A helical minibinder against a cyanobacterial response regulator

The site on this response regulator from Cyanophyceae posed a problem of mixed chemistry. Its largely helical surface set aromatic and aliphatic side chains among charged ones, so a binder had to bury the greasy groups without stranding their polar neighbours. No laboratory measurement was made: every structure and every outcome described here was computed.

Target sequence: MITVLVIEDNLDFQKVLVTWLYLENFFVLTAENGAVGLQMIRTEQPDMVLCDLHMPILNGMSLLKLIRQEPKIASTFFFIMTAGCEDAAYQEAQRYRVDGWIDKSRIWERIPEIIAGRFR

Starting binder, 68 residues: MNKADLTLEELKAFYKQALEINESTFKKIENGEDYSEEEKISFFILFELTEKALERLERKIEEAIKSQ

Predicted structure:
């Protein structure tokens, strides 16, 4: 069974995304910011992380960089979610080996594709 | 904890929550002049995600009722 950590500060979006993931038979953990998310990655070692790009306290890009530099969690399967076009952020995320870049408007179709490609 | 199958009661609770979010988000879209372009895009995204969740929940609830 696959465990997904959702890191998202918009609680309505988080609730709906969590509901959808439950319906797809995932175990779901939640964090409201990157600092809580980082601690949960360290302790829970989820199979996949879905992280919003723009969040207070510790944003998605900063979290990605920290994870990739910490050996125990450097290989975490990590996806950034965004609502808009962020060309510079996308290029930087690729330098830190982000596992995917998800347009939030298409997240319901993207997650099944990712699962089929990785966890079949 | 394995969450492979949700109970009918859990499905109904998720449905109510998603419906409330859907309705409040739609009202924000209708009052779009009060919001920035970035906010309006976010409301539209949330509305569409919620609509998909509601469709899936309705099917799951129907299936759960049929199996009673």
């Amino acid at each position: 069974m696959i465990t997904v950590l959702v890191i998202e500060d918009n609680l309505d979006f988080q609730k709906v995304l969590v509901t959808w993931l439950y319906l797809e038979n995932f175990f779901v953990l939640t964090a409201e910011n990157g600092a809580v998310g980082l601690q949960m990655i360290r302790t829970e070692q989820p199979d996949m992380v879905l992280c919003d790009l723009h969040m207070p306290i510790l944003n998605g890009m900063s979290l990605l960089k920290l994870i990739r530099q910490e050996p125990k969690i450097a290989s975490t399967f990590f996806f950034i979610m965004t609502a808009g076009c962020e060309d510079a952020a996308y290029q930087e995320a690729q330098r830190y080996r982000v596992d995917g870049w998800i347009d939030k408007s298409r997240i319901w179709e993207r997650i099944p594709e990712i699962i089929a490609g990785r966890f079949r | 904890m394995n969450k492979a199958d949700l109970t009918l009661e859990e499905l109904k609770a998720f449905y109510k929550q998603a419906l409330e979010i859907n309705e409040s988000t739609f009202k924000k879209i209708e009052n779009g002049e009060d919001y920035s372009e970035e906010e309006k895009i976010s409301f539209f995204i949330l509305f569409e995600l919620t609509e998909k969740a509601l469709e899936r929940l309705e099917r799951k609830i129907e299936e759960a009722i049929k199996s009673q």

The binder approached with two helices. Helix 1 lay against the target's Asp12, Lys15, Val16, Thr19 and Tyr22, while helix 2 ran from the target's Ala83, Lys104 and Ser105, past Phe13 and Trp108, to Leu23 and Glu24. Each mutant was built from and compared with the best design so far, called the working design.

The first mutant combined K52R and L57H in helix 2, where Lys52 had rested on the target's Trp108 and Leu57 on its Thr19 and Leu23. The pair was predicted to be severely damaging. No reliable binding arrangement emerged, so neither the bulkier cation nor the polar ring could be singled out.

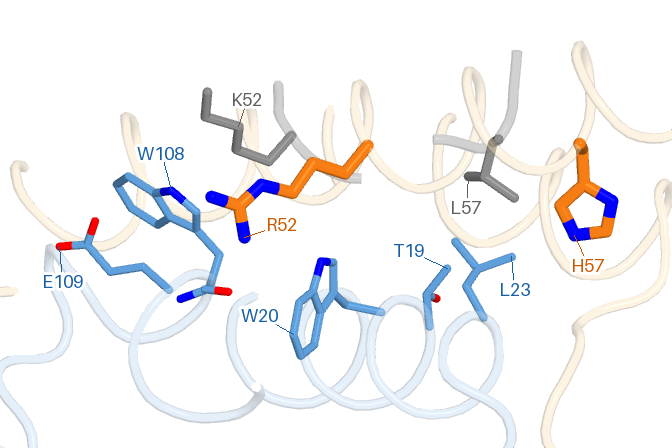
L57H and K52R overlaid on the earlier pose near target Thr19, Leu23 and Trp108, with old side chains gray, new ones orange and target residues blue. These views use one predicted model apiece and draw its polar contacts as dashes; the discussion ignores those that don't recur across predictions.

L46M and R56I also altered helix 2. Leu46 had contacted the target's Asp12, Phe13 and Val16, while Arg56 had lain against target Leu23, hydrogen-bonded to its backbone and formed a salt bridge with Glu24. Computed binding fell sharply. The complex was too uncertain to show whether the flexible methionine or the lost charge mattered more.

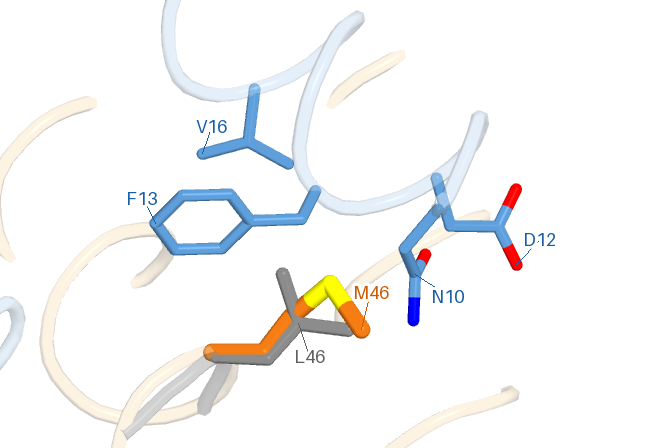
L46M beside target Asp12, Phe13 and Val16.

Q17S and K52A shortened one side chain in each helix, Gln17 having touched the target's Lys15 and Lys52 its Trp108. The modelled interface deteriorated greatly, leaving no dependable pose. Both truncations plausibly removed useful contact surface.

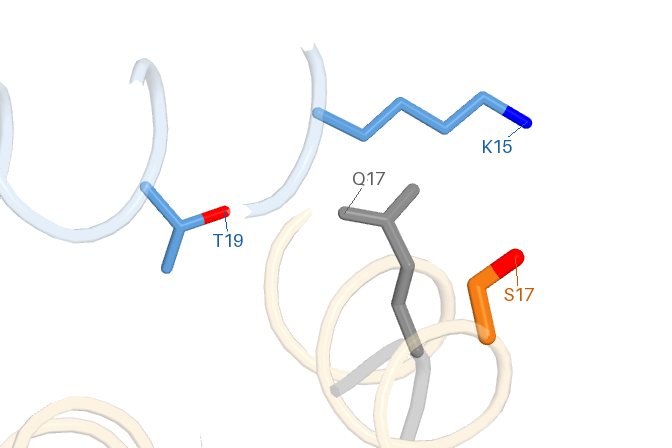
Q17S near target Lys15 and Thr19.

L57V changed only the helix 2 leucine that spanned the target's Thr19 and Leu23. It was predicted to be damaging. Valine kept the Leu23 contact but missed Thr19, suggesting that reach mattered here as well as hydrophobicity.

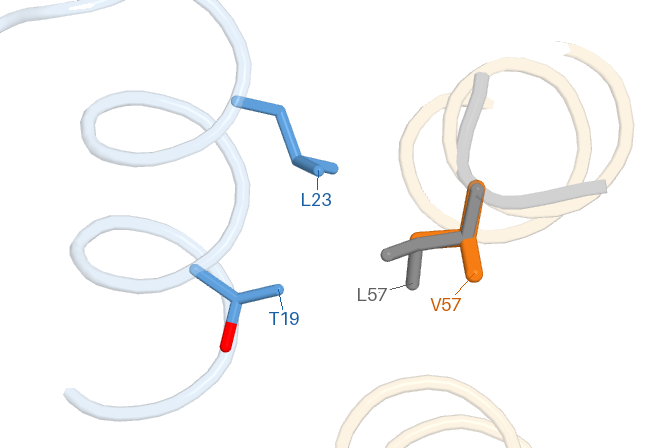
L57V with target Thr19 and Leu23.

N2M, in the N-terminal loop where Asn2 had only grazed the target's Met1, was paired with L46M, again replacing the leucine over target Asp12, Phe13 and Val16. Computed binding dropped steeply, and the binder could not be placed with confidence. Suspicion fell on Met46, common to two such mutants, although it was never tested alone.

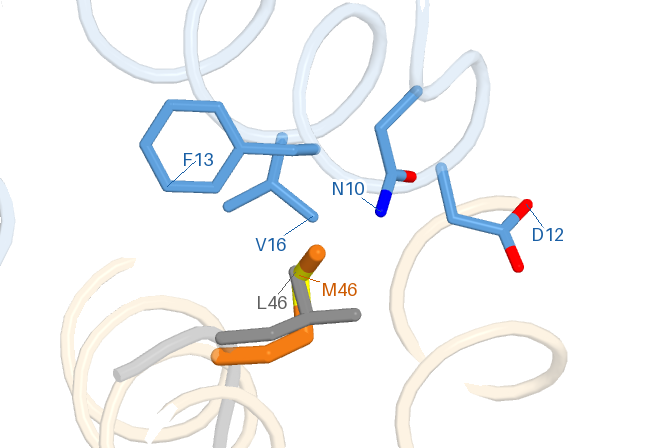
L46M near target Asn10, Asp12, Phe13 and Val16.

R56L removed the helix 2 arginine that engaged the target's Leu23 and Glu24. The substitution was predicted to be tolerated, with no gain to carry forward. Leucine lost both polar interactions but still leaned on Leu23, so the salt bridge appeared dispensable.

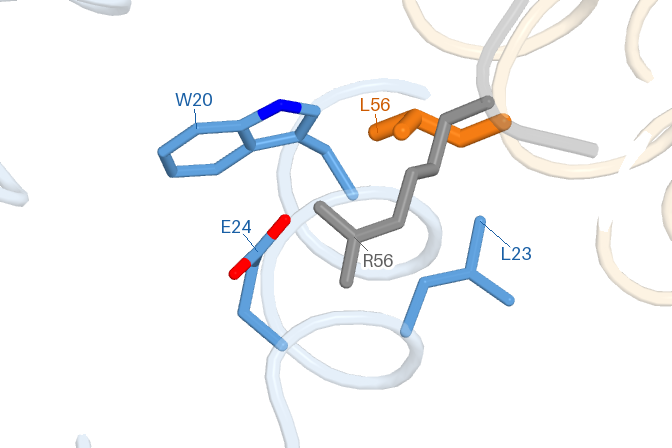
R56L among target Trp20, Leu23 and Glu24.

E48D trimmed one methylene from a helix 2 glutamate lying against the target's Trp108. Computed binding was essentially unchanged, and Glu48 stayed. Aspartate merely brushed the target's Ser105 and Trp108, implying that the original packing contributed little.

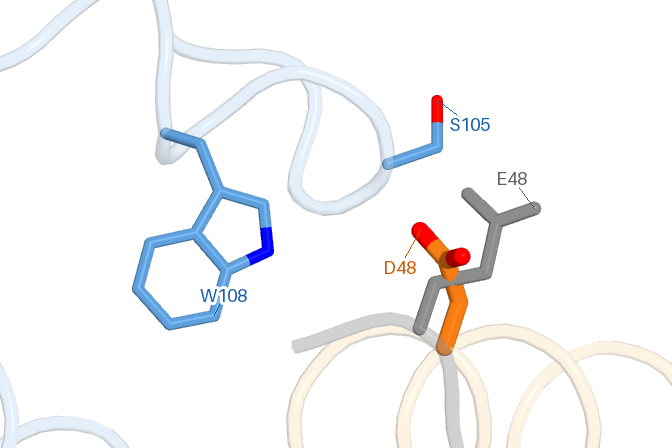
E48D beside target Ser105 and Trp108.

N2K revisited the loop asparagine near the target's Met1, alongside A18V in helix 1, where alanine had made no persistent contact. The modelled interface improved, and this mutant became the working design. The backbone of Lys2 hydrogen-bonded to the target's Tyr22, and Val18 met its Thr19. The binder's Leu6 also settled on Tyr22, while its Gln17 left target Lys15. Closer engagement around the tyrosine may have helped, but the credit could not be divided.

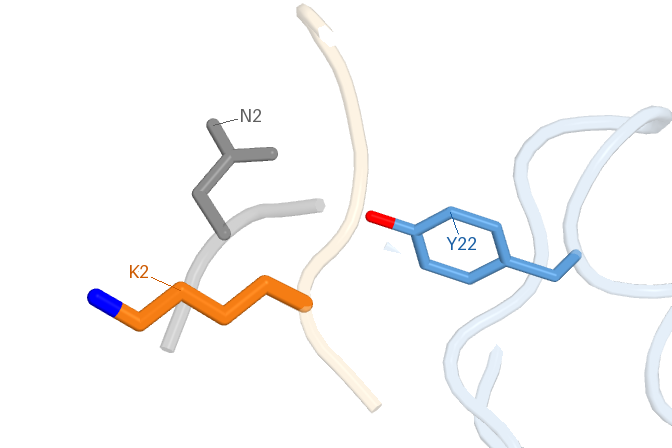
N2K near target Tyr22, with the old binder superposed on the new pose.

In the next mutant, I21G removed the helix 1 side chain covering the target's Asp12, Lys15 and Val16, and E48M replaced the glutamate on its Trp108. Together they were predicted to be highly damaging, and no trustworthy pose resulted. Glycine sacrifices both packing and helix stability, making it the likelier cause, though an unproven one.

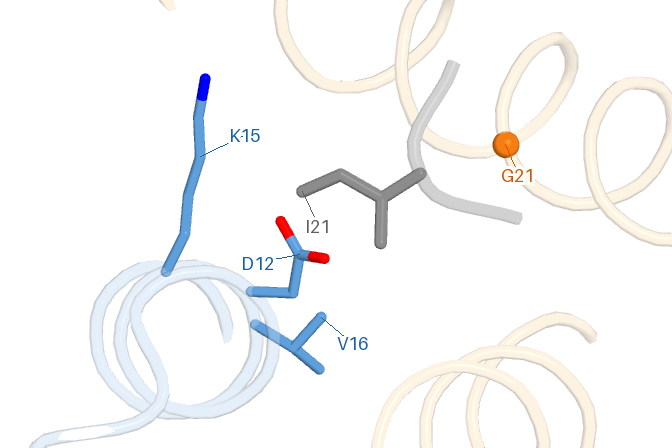
I21G facing target Asp12, Lys15 and Val16.

L6H altered the loop leucine that now rested on the target's Tyr22. This was predicted to be advantageous and was carried forward. Histidine lay against the target's Tyr22 and Leu23 and hydrogen-bonded to the Tyr22 backbone and to Asn25. A ring able both to pack and to make hydrogen bonds apparently suited the end of this target helix. Elsewhere, the binder's Glu10 bonded to target Tyr22, its Gln17 regained Lys15, and its Leu49 exchanged target Val16 and Leu17 for Ile107.

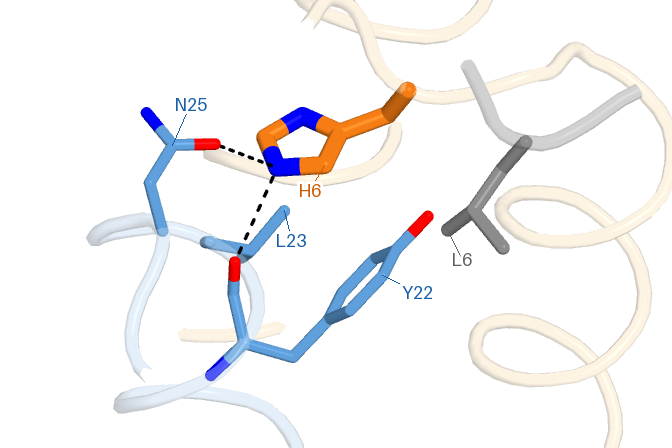
L6H with target Tyr22, Leu23 and Asn25.

I41R and L46H made two helix 2 positions polar. Ile41 had scarcely reached the target's Ala83, whereas Leu46 sat on its Asp12, Phe13 and Val16. Computed binding went down. Arg41 remained marginal, and His46 kept Phe13 but traded Asp12 and Val16 for target Asn10 and a hydrogen bond to Lys104. The binder's His6 also lost target Asn25, and its Leu57 lost Thr19. New hydrogen bonds, here and elsewhere, seemingly failed to repay these losses.

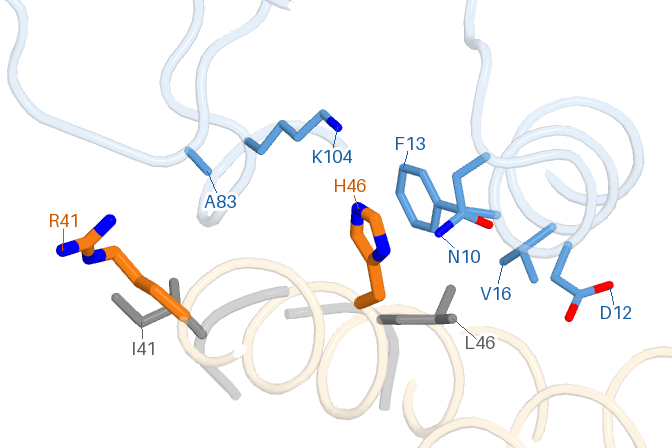
L46H and I41R near target Asn10, Phe13, Ala83 and Lys104.

A4N changed a loop alanine in faint contact with the target's Asn25. It was predicted to be neutral and was not retained. Asparagine found no lasting partner, consistent with a peripheral position.

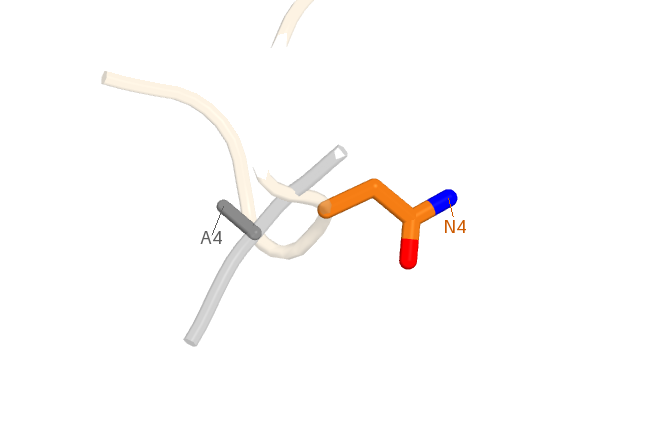
A4N, with no target residue close enough to be drawn.

L49F and R56H introduced two rings into helix 2. In the working design, Leu49 touched the target's Phe13, Ile107 and Trp108, and Arg56 lay on its Trp20 and Leu23 while pairing with Glu24. Computed binding went up, and both substitutions were adopted. Phe49 kept the leucine's partners and added target Val16, Leu17 and Trp20, while His56 rested on Trp20 and hydrogen-bonded to Glu24. Fuller occupation of the hydrophobic pocket was a plausible explanation, though neither change was isolated. Among other shifts, the binder's Gln17 bonded to target Lys15, while its Val18 lost Thr19 and its Leu46 lost Val16.

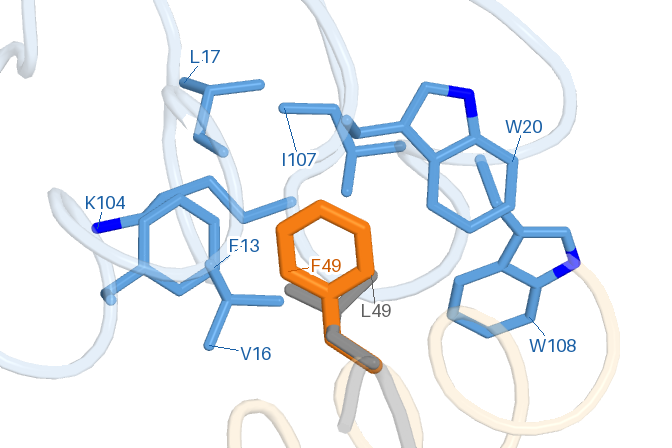
L49F amid target Phe13, Val16, Leu17, Trp20, Ile107 and Trp108.

A4P replaced the loop alanine beside the target's Asn25, and L46Y enlarged the leucine on its Asp12 and Phe13. The modelled interface deteriorated markedly. Pro4 made no stable contact, and Tyr46 lay on target Asn10 and Phe13. The binder also lost hydrogen bonds from His6 to the target's Leu23 backbone and from Gln17 to its Lys15. Either a stiffened loop or an oversized ring could have disturbed the fit.

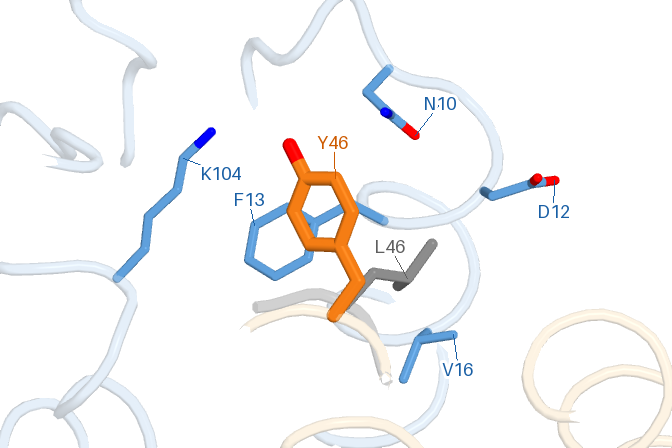
L46Y near target Asn10, Asp12 and Phe13.

K28E reversed a helix 1 charge at the fringe of the target's Asp12, and K52Y replaced the lysine now lying across its Trp20 and Trp108. A large fall in computed binding followed. Glu28 made no steady contact, and Tyr52 held only Trp108. The binder's Ala53 and Glu48 also lost target Trp20 and Trp108, respectively. Lysine may have fitted the two indoles better than a rigid ring, although repulsion between Glu28 and target Asp12 could have contributed.

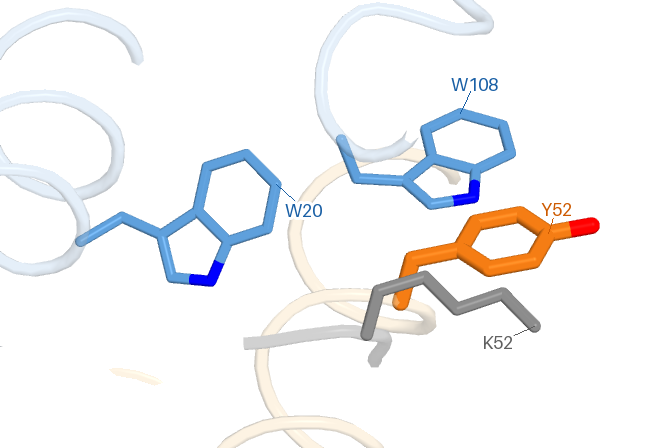
K52Y with target Trp20 and Trp108.

K12E and F14L both fell in helix 1, where Lys12 had no regular target contact and Phe14 touched the target's Thr19, Tyr22 and Leu23. The combination was predicted to be advantageous and became the working design. Glu12 remained unengaged, and Leu14 kept Thr19 and Tyr22. The binder's His6 recovered its bond to target Asn25, and its His56 reached Leu23. The smaller side chain may have let its neighbours settle, but the contacts did not clearly explain the gain.

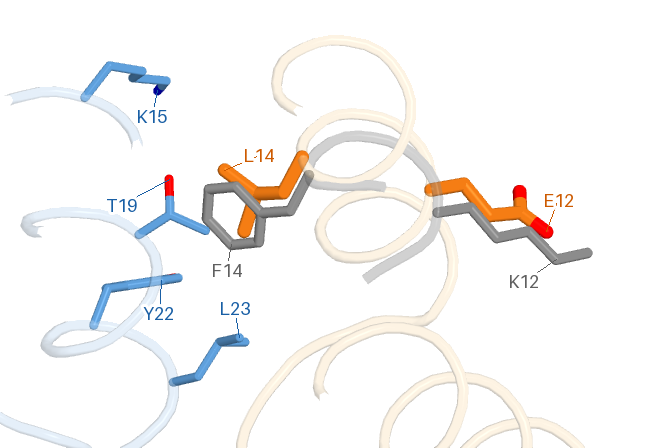
F14L and K12E near target Lys15, Thr19, Tyr22 and Leu23.

That mutant was the best overall, carrying N2K, L6H, K12E, F14L, A18V, L49F and R56H. Its interface was modelled with confidence, and its predicted binding far exceeded that of the starting design.

Final binder: MKKADHTLEELEALYKQVLEINESTFKKIENGEDYSEEEKISFFILFEFTEKALEHLERKIEEAIKSQ

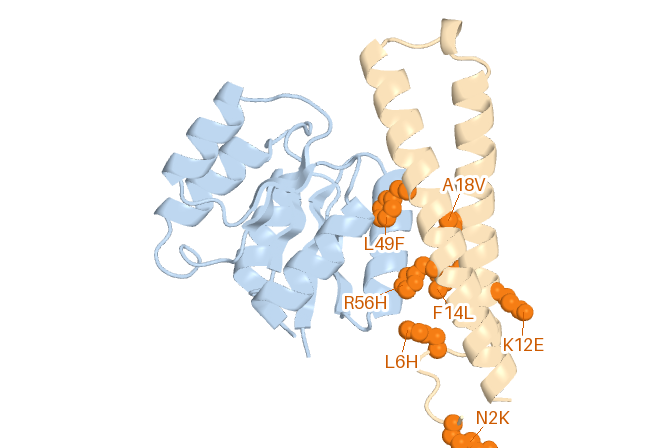
The final complex, with the target pale blue, the binder pale orange and side chains that differ from the start as orange spheres.

For this target, the predictions favored a filled hydrophobic centre with hydrogen bonds at its rim. At the centre, the binder's Phe49 occupied the pocket formed by target Phe13, Val16, Leu17, Trp20, Ile107 and Trp108, flanked by aliphatic side chains at binder positions 21, 45 and 46 and by Lys52 across the two tryptophans. Toward the target's Tyr22 and Leu23, the favored design had leucines at binder positions 14 and 57 and, most clearly, histidine at 6, which also reached target Asn25. The binder's Glu10, Gln17 and His56 supplied hydrogen bonds to target Tyr22, Lys15 and Glu24, though position 56 needed no positive charge, and positions 4 and 48 each tolerated a modest change. The predictions argued against shortening Leu57 to valine and, less directly because those substitutions always came in pairs, against glycine at 21 or replacing Leu46 or Lys52.